Client: The target is a DUF2147 domain-containing protein from Sphingobacteriaceae, and the binder is an antibody Fv with a heavy and a light chain, each numbered sequentially.

Target: MKTFSKLITATLLILLMSRGLFAQSVNKADAVLGIFQSPEGDRKIEIYKDNDQYVGKLVAITAANGKAKVGTVVLKGFTFSKGTWQGKVYLPARNSEYPATLTLPDAATLTIKVKAGFLSQSKNWARVKPLY

Starting binder: VH: QVQLQQSDAELVKPGASVKISCKASGYTSTDDIIHWAKQKPEQGLEWIGYIDTNNGDTKYNEKFKGKATLTADKSSSTAYMQLNSLTSEDSAVYFCKRDSDPHWGQGTTLTVSS VL: DIQMTQSPASLSVSVGETVTITCRASENINKALAWYQQKQGKSPQLLVYAAELLADGVPSRFSGSGSGTQYSLKINSLQSEDFGSYYCQHALSPPSTFGGGTRLEIK

Structure prediction before any mutation:
């Protein structure tokens, strides 16, 4: 009777701790996954996981111009740390890459921040499809 | 969209101090850095410094160390700039700007007159 | 400190003309440069950042270019609302400095 009762109690505590820790870890970093629309309304990107990094590709564009077309990877090598994703934005029209930061101020908004020196500019993209 | 609302124009005497506020409102990004600049009438712009409103970290243009003190109140989304020992050389319009936002505050005119 | 030399100081032009404003940095600023427009009695407004990227809502007649120490802002087919003052700013390292400005006036 004692041994059986102790085993049930220990198992329940382990399951509770595992669920809480697992859910918190998955929700934080993977929260960036999904489809987002540009503030101008002319582009959509899909953010997906590639190994241990987050990557974004164009999945819709109103007018292709030069090197910008569906399938072009525009968010490269993003890793999650301390509540933000750090990586690079690729701008096909300029054939240029810039350091960038992603944040989620809320579940519906992706902020993409591009840096040049100690000045930066941010744009807010709207979530179109949630993670599923 | 984020809007920056600065405090009203000030008319003060030489030797006084003034505290100019810059309040962020509306939907905000996670960018918490506020820059400050000075513009005298019919003249160019001077960068004063910035403050990270999240942790209080500051960086100053050496020219303004001792003249300007940047502070922030995270709970009210407000940055402050205090100007001390005012002289006529401090008469100017002072602007704030969030680092990642293309729009500046509307400006606060400071007139130091005896 | 990095000095920004902006030219011309003023320019008198007609609507429909093409205008180029230049900024020279005293050292390489690696495209850490912004351009602003300021109308009389108004706050500055960002036009270009990272030397070449247009800010949101800026008409395509504006363009920025340059690298190293030499940078330009170009306004094609000038419109009446484009008159005002223009400033460059480097952001490579503190302290940031602005160019002396260019006043663009209607002829």
């Amino acid at each position: 009777m004692k041994t059986f009762s102790k085993l049930i109690t220990a198992t329940l505590l382990i399951l509770l701790m595992s669920r809480g820790l697992f859910a918190q870890s998955v929700n934080k970093a993977d929260a960036v996954l999904g489809i987002f629309q540009s503030p101008e309304g002319d582009r959509k990107i899909e953010i997906y996981k590639d190994n241990d990094q987050y990557v974004g590709k164009l999945v819709a564009i109103t007018a292709a111009n030069g090197k910008a077309k569906v399938g072009t990877v525009v968010l490269k090598g993003f890793t999650f740390s301390k509540g933000t994703w750090q990586g690079k934005v690729y701008l096909p029209a300029r054939n240029s890459e810039y350091p960038a930061t992603l944040t989620l101020p809320d579940a519906a908004t992706l902020t993409i921040k591009v840096k040049a020196g100690f000045l930066s500019q941010s744009k807010n993209w709207a979530r179109v499809k949630p993670l599923y | 969209q984020v809007q920056l609302q600065q405090s009203d124009a000030e008319l003060v005497k030489p030797g006084a101090s003034v505290k100019i506020s810059c309040k962020a409102s509306g939907y905000t990004s996670t960018d918490d850095i506020i820059h400050w600049a000075k513009q005298k009438p019919e003249q160019g712009l001077e960068w004063i410094g910035y403050i990270d409103t999240n942790n209080g970290d500051t960086k100053y243009n050496e020219k303004f160390k001792g003249k300007a003190t940047l502070t922030a109140d995270k709970s009210s989304s407000t940055a402050y700039m205090q100007l001390n020992s005012l002289t006529s050389e401090d008469s100017a319009v002072y602007f704030c700007k969030r680092d990642s936002d293309p729009h500046w505050g509307q400006g606060t005119t400071l007139t130091v007159s005896s | 400190d990095i000095q920004m030399t902006q030219s011309p100081a003023s320019l008198s032009v007609s609507v429909g003309e093409t205008v180029t404003i230049t900024c020279r940095a005293s050292e390489n600023i690696n495209k850490a440069l912004a351009w602003y427009q300021q109308k009389q009695g108004k706050s500055p407004q960002l036009l270009v950042y990272a030397a070449e990227l247009l800010a949101d809502g800026v008409p395509s007649r504006f363009s920025g270019s340059g690298s190293g120490t030499q940078y330009s802002l170009k306004i094609n087919s000038l419109q009446s609302e484009d008159f005002g003052s223009y400033y460059c700013q480097h952001a490579l390292s503190p302290p940031s400095t602005f160019g002396g400005g260019t006043r663009l006036e209607i002829k």

Structures and effects alike are computed, the effects from scoring the interface and not from any experiment.

I was wondering whether you might tell me if heavy T30→H + heavy P102→E + light S96→R makes this binder a weaker binder of the target.

Consultant: Yes, a weaker binder, by prediction, so the starting design stays the best. Heavy T30, in CDR-H1, packs against the target's T103. Heavy P102, in CDR-H3, only grazes the target's Q121, and light S96, in CDR-L3, rests on the target's F118. The mutant's placement is too uncertain to read new contacts. One possible reason is that arginine is too large for the spot small S96 fills beside F118, but the three mutations aren't separated.

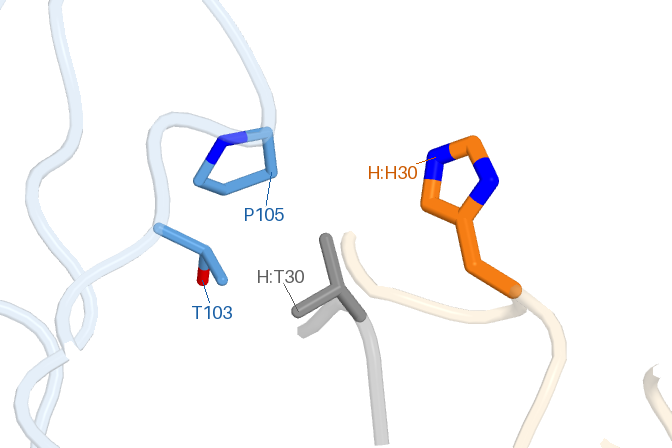
Heavy T30→H laid onto the earlier design's pose, near the target's T103 and P105; old side chain gray, new one orange, target residues blue. These views use one predicted model apiece and draw its polar contacts as dashes; the description keeps to bonds found in a majority of the models.

Client: Would heavy S29→G + light A91→S likely compromise the hold of the binder on the target?

Consultant: Unlikely; the predicted hold tightens, and this mutant becomes the best design so far. Heavy S29, in CDR-H1, has no steady contact with the target before or after. Light A91, in CDR-L3, pairs backbone to backbone with the target's F118 and packs on F118 and L119. Serine keeps all of that, and its side chain adds a hydrogen bond to the backbone of the target's A116. That extra polar contact probably helps, though the mutations came together.

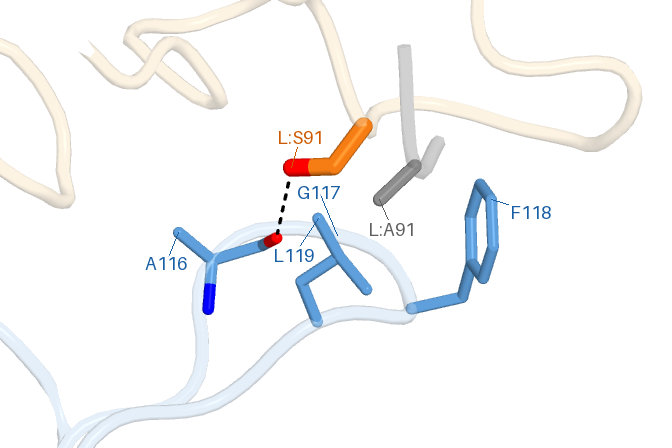
Light A91→S beside the target's A116, G117, F118 and L119.

Client: Tag the heavy T28→N + light Y49→Q + light A50→V mutant with one of: better, worse, tie.

Consultant: Worse, and by a large predicted margin; the best design so far is unchanged. Heavy T28, in CDR-H1, has no steady contact to lose. Light Y49, a framework residue, packs on the target's V114 and Q121, while light A50, in CDR-L2, packs on the target's Y98. The new contacts can't be read with confidence. Polar glutamine is probably a poorer partner for greasy V114 than tyrosine's ring, but the share of each mutation is unknown.

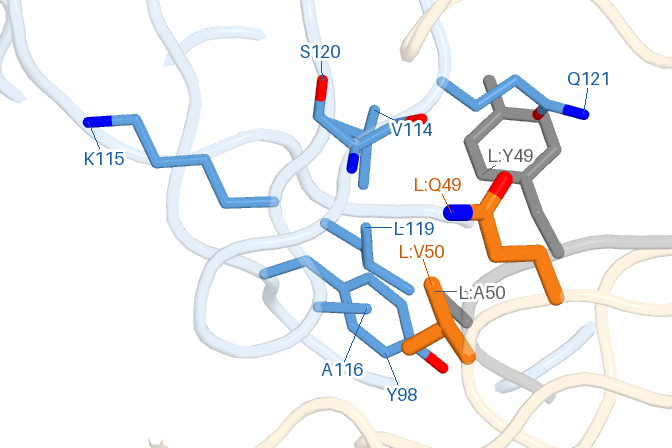
Light Y49→Q and light A50→V near the target's Y98, V114, K115, A116, L119, S120 and Q121.

Client: Does light A55→F compromise binding relative to the best design so far?

Consultant: Yes, the prediction is that it compromises it, so A55 stays. This CDR-L2 alanine has only a faint touch on the target's K123, and phenylalanine finds no steady contact at all. Meanwhile three light-chain neighbors lose packing: K31 on the target's Y98, E52 on its L91 and L53 on its V114. The bulk of the new ring may be disturbing them.

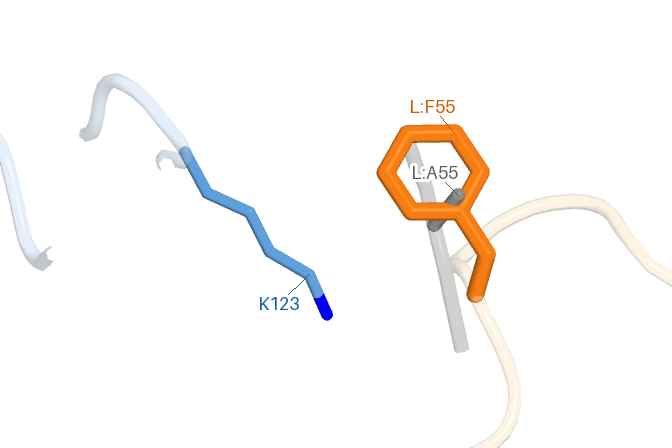
Light A55→F near the target's K123.

Client: May I ask whether the light A32→I + light E52→T + light L53→M mutant binds the target less or more avidly than the best design so far?

Consultant: Far less avidly, according to the prediction, and it isn't carried forward. A32, in CDR-L1, packs on the target's A116. In CDR-L2, E52 forms a salt bridge with the target's R94, hydrogen-bonds to S96 and Y98, and packs on L91, R94 and Y98; L53 packs on L91, Y98 and V114. The mutant gives no dependable picture of what replaces these. Threonine has no charge to offer R94, which is a likely part of the loss, though not an isolated one.

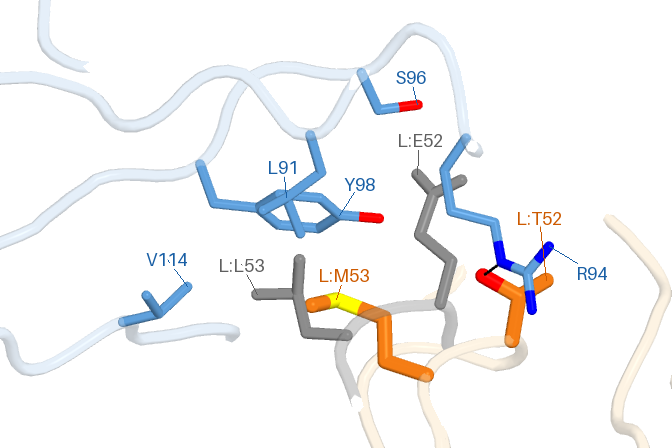
Light E52→T and light L53→M near the target's L91, R94, S96, Y98 and V114.

Client: And does heavy D31→I + heavy D99→F + light Q89→L make it a weaker binder?

Consultant: Yes, much weaker as modelled, and the best design so far stands. Heavy D31, in CDR-H1, has a salt bridge with the target's K113. Heavy D99, in CDR-H3, hydrogen-bonds to the target's S120, including its backbone. Light Q89, in CDR-L3, merely brushes the target's L119. No reliable contacts can be assigned to the replacements. Two acids give way to hydrophobic side chains, which can't pair with K113's charge or hydrogen-bond to S120; that plausibly contributes.

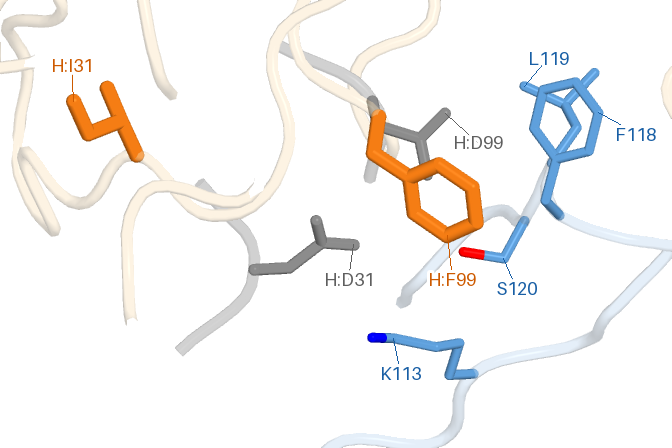
Heavy D99→F and heavy D31→I near the target's K113, F118, L119 and S120.

Client: Would light S91→P likely compromise the hold on the target?

Consultant: Yes, likely compromising it, and severely, in the prediction. S91 stays in the best design so far, where its side chain bonds to the backbone of the target's A116, its backbone pairs with F118, and it packs on F118 and L119. Proline's side chain has no polar group to keep the A116 bond, a probable part of the cost. Whether the F118 pairing survives is unclear, because the mutant's pose is unreliable.

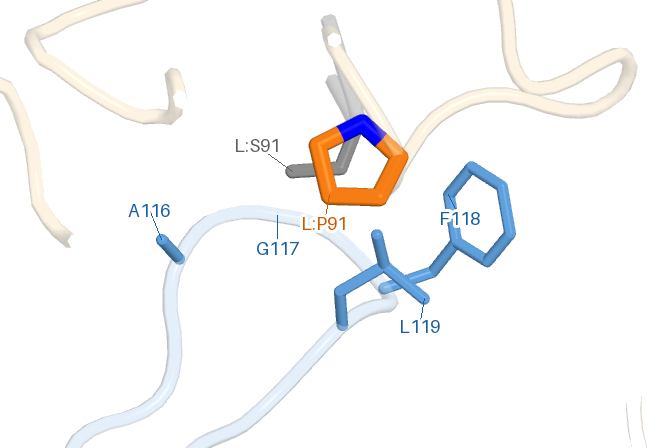
Light S91→P laid onto the earlier design's pose, near the target's A116, G117, F118 and L119.

Client: Tag heavy D99→S + light A55→Y + light P94→G: better, worse or tie?

Consultant: Worse, by a wide predicted margin; nothing is carried forward. Heavy D99 holds the target's S120 through hydrogen bonds, light A55 barely reaches K123, and light P94, in CDR-L3, packs on F118. What the new residues touch can't be said. Tyrosine at 55 again puts a bulky ring where a tiny side chain sat, which may hurt, but three mutations share this result.

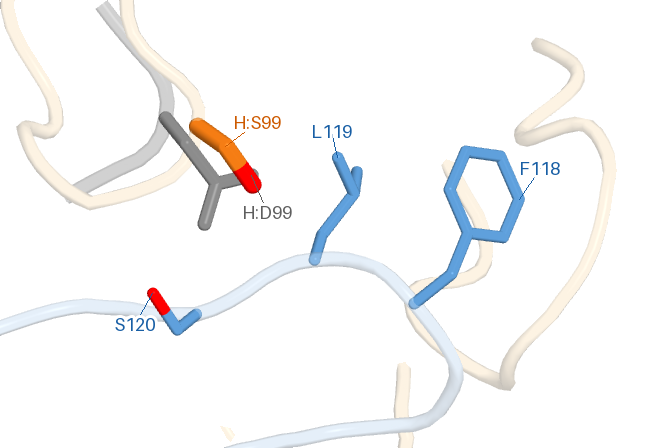
Heavy D99→S laid onto the earlier design's pose, near the target's F118, L119 and S120.

Client: Does heavy H35→F + heavy S100→N + light Y49→L compromise binding relative to the best design so far?

Consultant: No, it's a predicted improvement, and the new best design so far. Light L49 packs on the target's A116, L119, S120 and Q121, where Y49 packed on V114 and Q121. Heavy F35, in CDR-H1, keeps L119 but drops F118. Heavy N100, in CDR-H3, hydrogen-bonds to S122 but gives up backbone bonds to Q121 and S122. Elsewhere, the heavy D31 salt bridge with K113 and the packing of light L46 on Q121 and light D56 on K123 disappear. Leucine's hydrophobic side chain probably suits A116 and L119, which may help outweigh those losses.

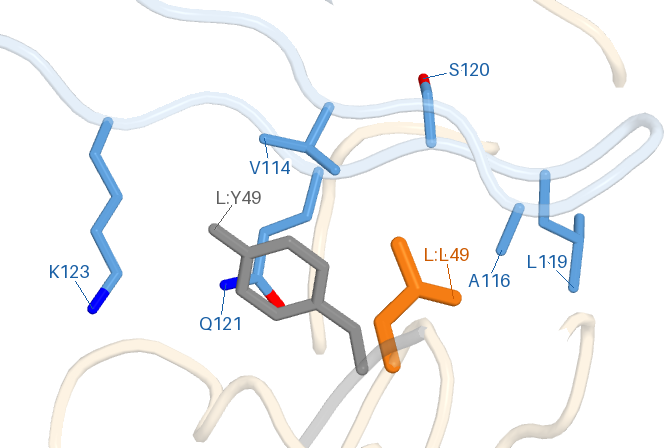
Light Y49→L near the target's V114, A116, L119, S120, Q121 and K123.

Client: Does the heavy D99→S + light L53→I mutant bind less or more avidly?

Consultant: Less avidly, by prediction, so both original residues stay. S99 still packs on the target's L119, but a backbone-to-backbone bond replaces D99's hydrogen bond to S120. Light I53 keeps L91 and V114 and adds Y98. Serine's shorter side chain may hold this spot less well, yet the contacts alone don't fully explain the drop.

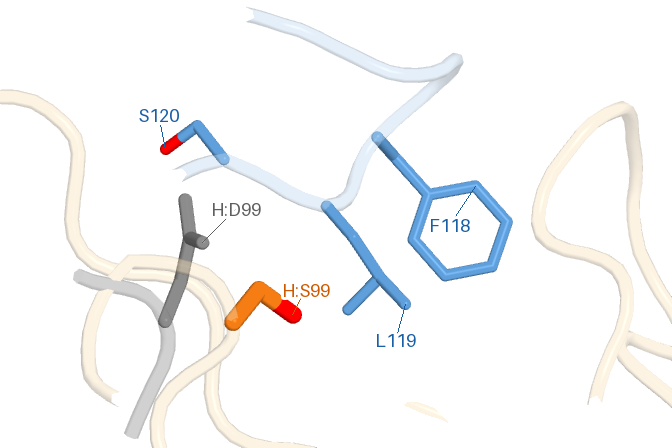
Heavy D99→S near the target's F118, L119 and S120.

Client: I'd also like to know whether heavy D101→G makes it a weaker binder.

Consultant: Not weaker; stronger, in the prediction, and it becomes the best design so far. D101, in CDR-H3, has no steady contact with the target, whereas G101 pairs backbone to backbone with S120. Neighboring D99 loses its packing on L119 and its earlier hydrogen bond to S120, and pairs with S120 through its backbone instead. Glycine's lack of a side chain may make room for this closer backbone contact.

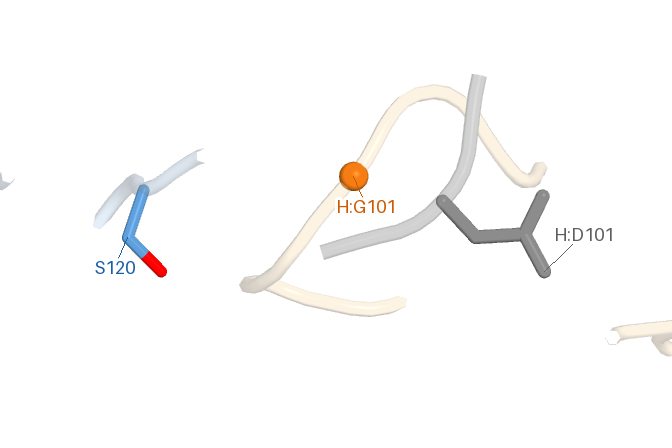
Heavy D101→G near the target's S120.

Client: Would heavy D99→N + light A50→P + light P94→V likely compromise the hold?

Consultant: Unlikely; the hold is predicted to tighten, and this mutant is the new best design so far. N99 keeps its backbone pairing with the target's S120, while its side chain bonds to the backbone of F118 and packs on L119. Light P50 packs on Y98, V114 and A116, where A50 reached only Y98. Light V94 loses a faint touch on F118. Nearby, heavy W47 gains packing on F118, light A32 on A116, and light L49 a backbone bond to Q121; light L53 loses L91. Proline's larger nonpolar surface plausibly helps, without being proven responsible.

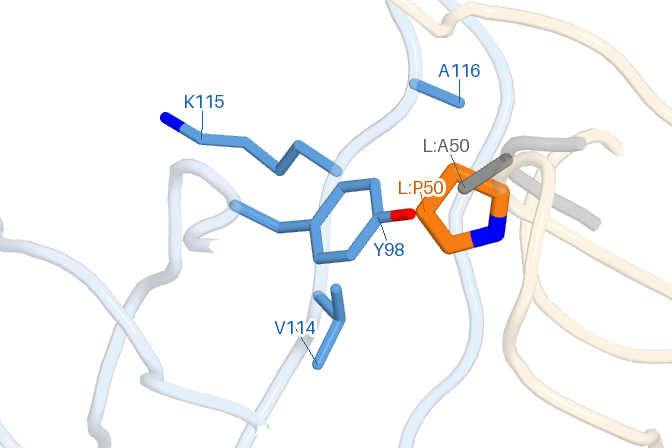
Light A50→P near the target's Y98, V114, K115 and A116.

Client: Tag heavy G101→Y + light L54→G + light S96→I.

Consultant: Worse, and far worse as predicted; the best design so far is kept. Y101 loses the backbone pairing with the target's S120. Light G54, in CDR-L2, gains a backbone bond to K123, and I96 still packs on F118. Heavy N99 swaps its backbone pairing with S120 for a side-chain bond to that residue's backbone, heavy N100 packs on K113, and light K31 bonds to S96. Against those gains, heavy W47 leaves F118 and light D56 loses its salt bridge with K123. Losing that charge pair may matter, but no single mutation can be blamed.

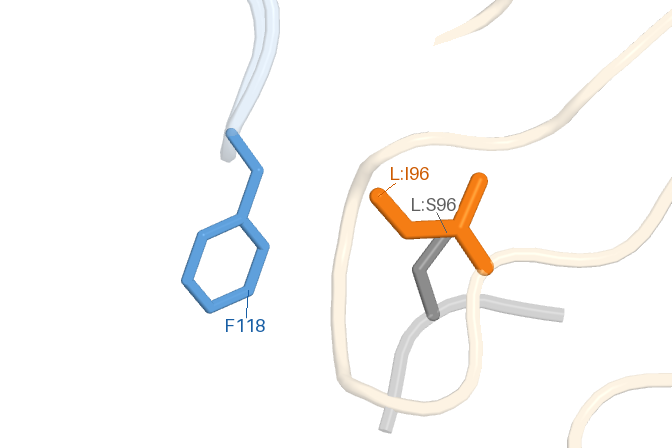
Light S96→I near the target's F118.

Client: Does heavy F35→H + heavy N100→S + light S91→A compromise binding?

Consultant: Yes, it compromises it in the prediction, and the three residues stay as they were. H35 packs on the target's F118 as well as L119, and light D56 gains packing on K123. But S100 merely packs on S120, where N100 hydrogen-bonds to S120 and S122, and A91 loses the side-chain bond to A116's backbone. Fewer polar contacts may explain the result, though the mutations aren't separated.

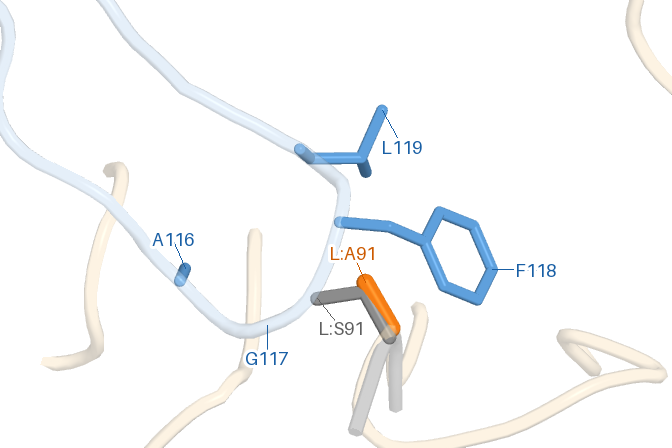
Light S91→A near the target's A116, G117, F118 and L119.

Client: Which design finishes best overall?

Consultant: The mutant with heavy N99, light P50 and light V94, which also carries the earlier gains. It is predicted to be far better than the starting design.

Final binder: VH: QVQLQQSDAELVKPGASVKISCKASGYTGTDDIIFWAKQKPEQGLEWIGYIDTNNGDTKYNEKFKGKATLTADKSSSTAYMQLNSLTSEDSAVYFCKRNNGPHWGQGTTLTVSS VL: DIQMTQSPASLSVSVGETVTITCRASENINKALAWYQQKQGKSPQLLVLPAELLADGVPSRFSGSGSGTQYSLKINSLQSEDFGSYYCQHSLSVPSTFGGGTRLEIK

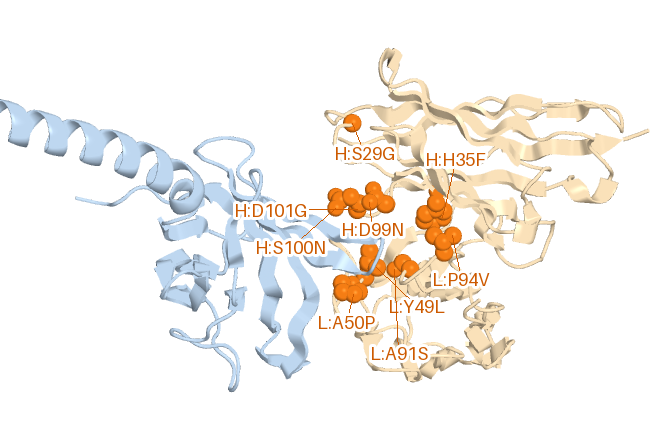
The whole final complex, target pale blue and binder pale orange, with side chains that differ from the start as orange spheres.

Client: So what does this target want from a binder?

Consultant: The predictions favor a light chain with small serine at 91, bonding to A116 and F118, and hydrophobic leucine at 49 and proline at 50, covering the patch around V114, A116 and L119. Proline at 91 is the clearest thing to avoid, since it was tried alone. Polar glutamine at 49 and valine at 50 appear only in a poor combination.

On the heavy chain, glycine at 101 is favored on its own evidence, for its backbone contact with S120. Asparagine at 99 and 100 and phenylalanine at 35 look favorable, but only in combinations; serine at 99 fares poorly in both combinations tried.

Acids suit the target's basic residues: light E52 faces R94, light D56 faces K123, and heavy D31 faces K113. Keep them, with some doubt: D56 was never mutated, the others changed only in groups, and one improved mutant lacks the D31 contact. Keep light 55 small, since phenylalanine alone is predicted to hurt. Large residues at light 96 also look unwise, though they were never tested alone.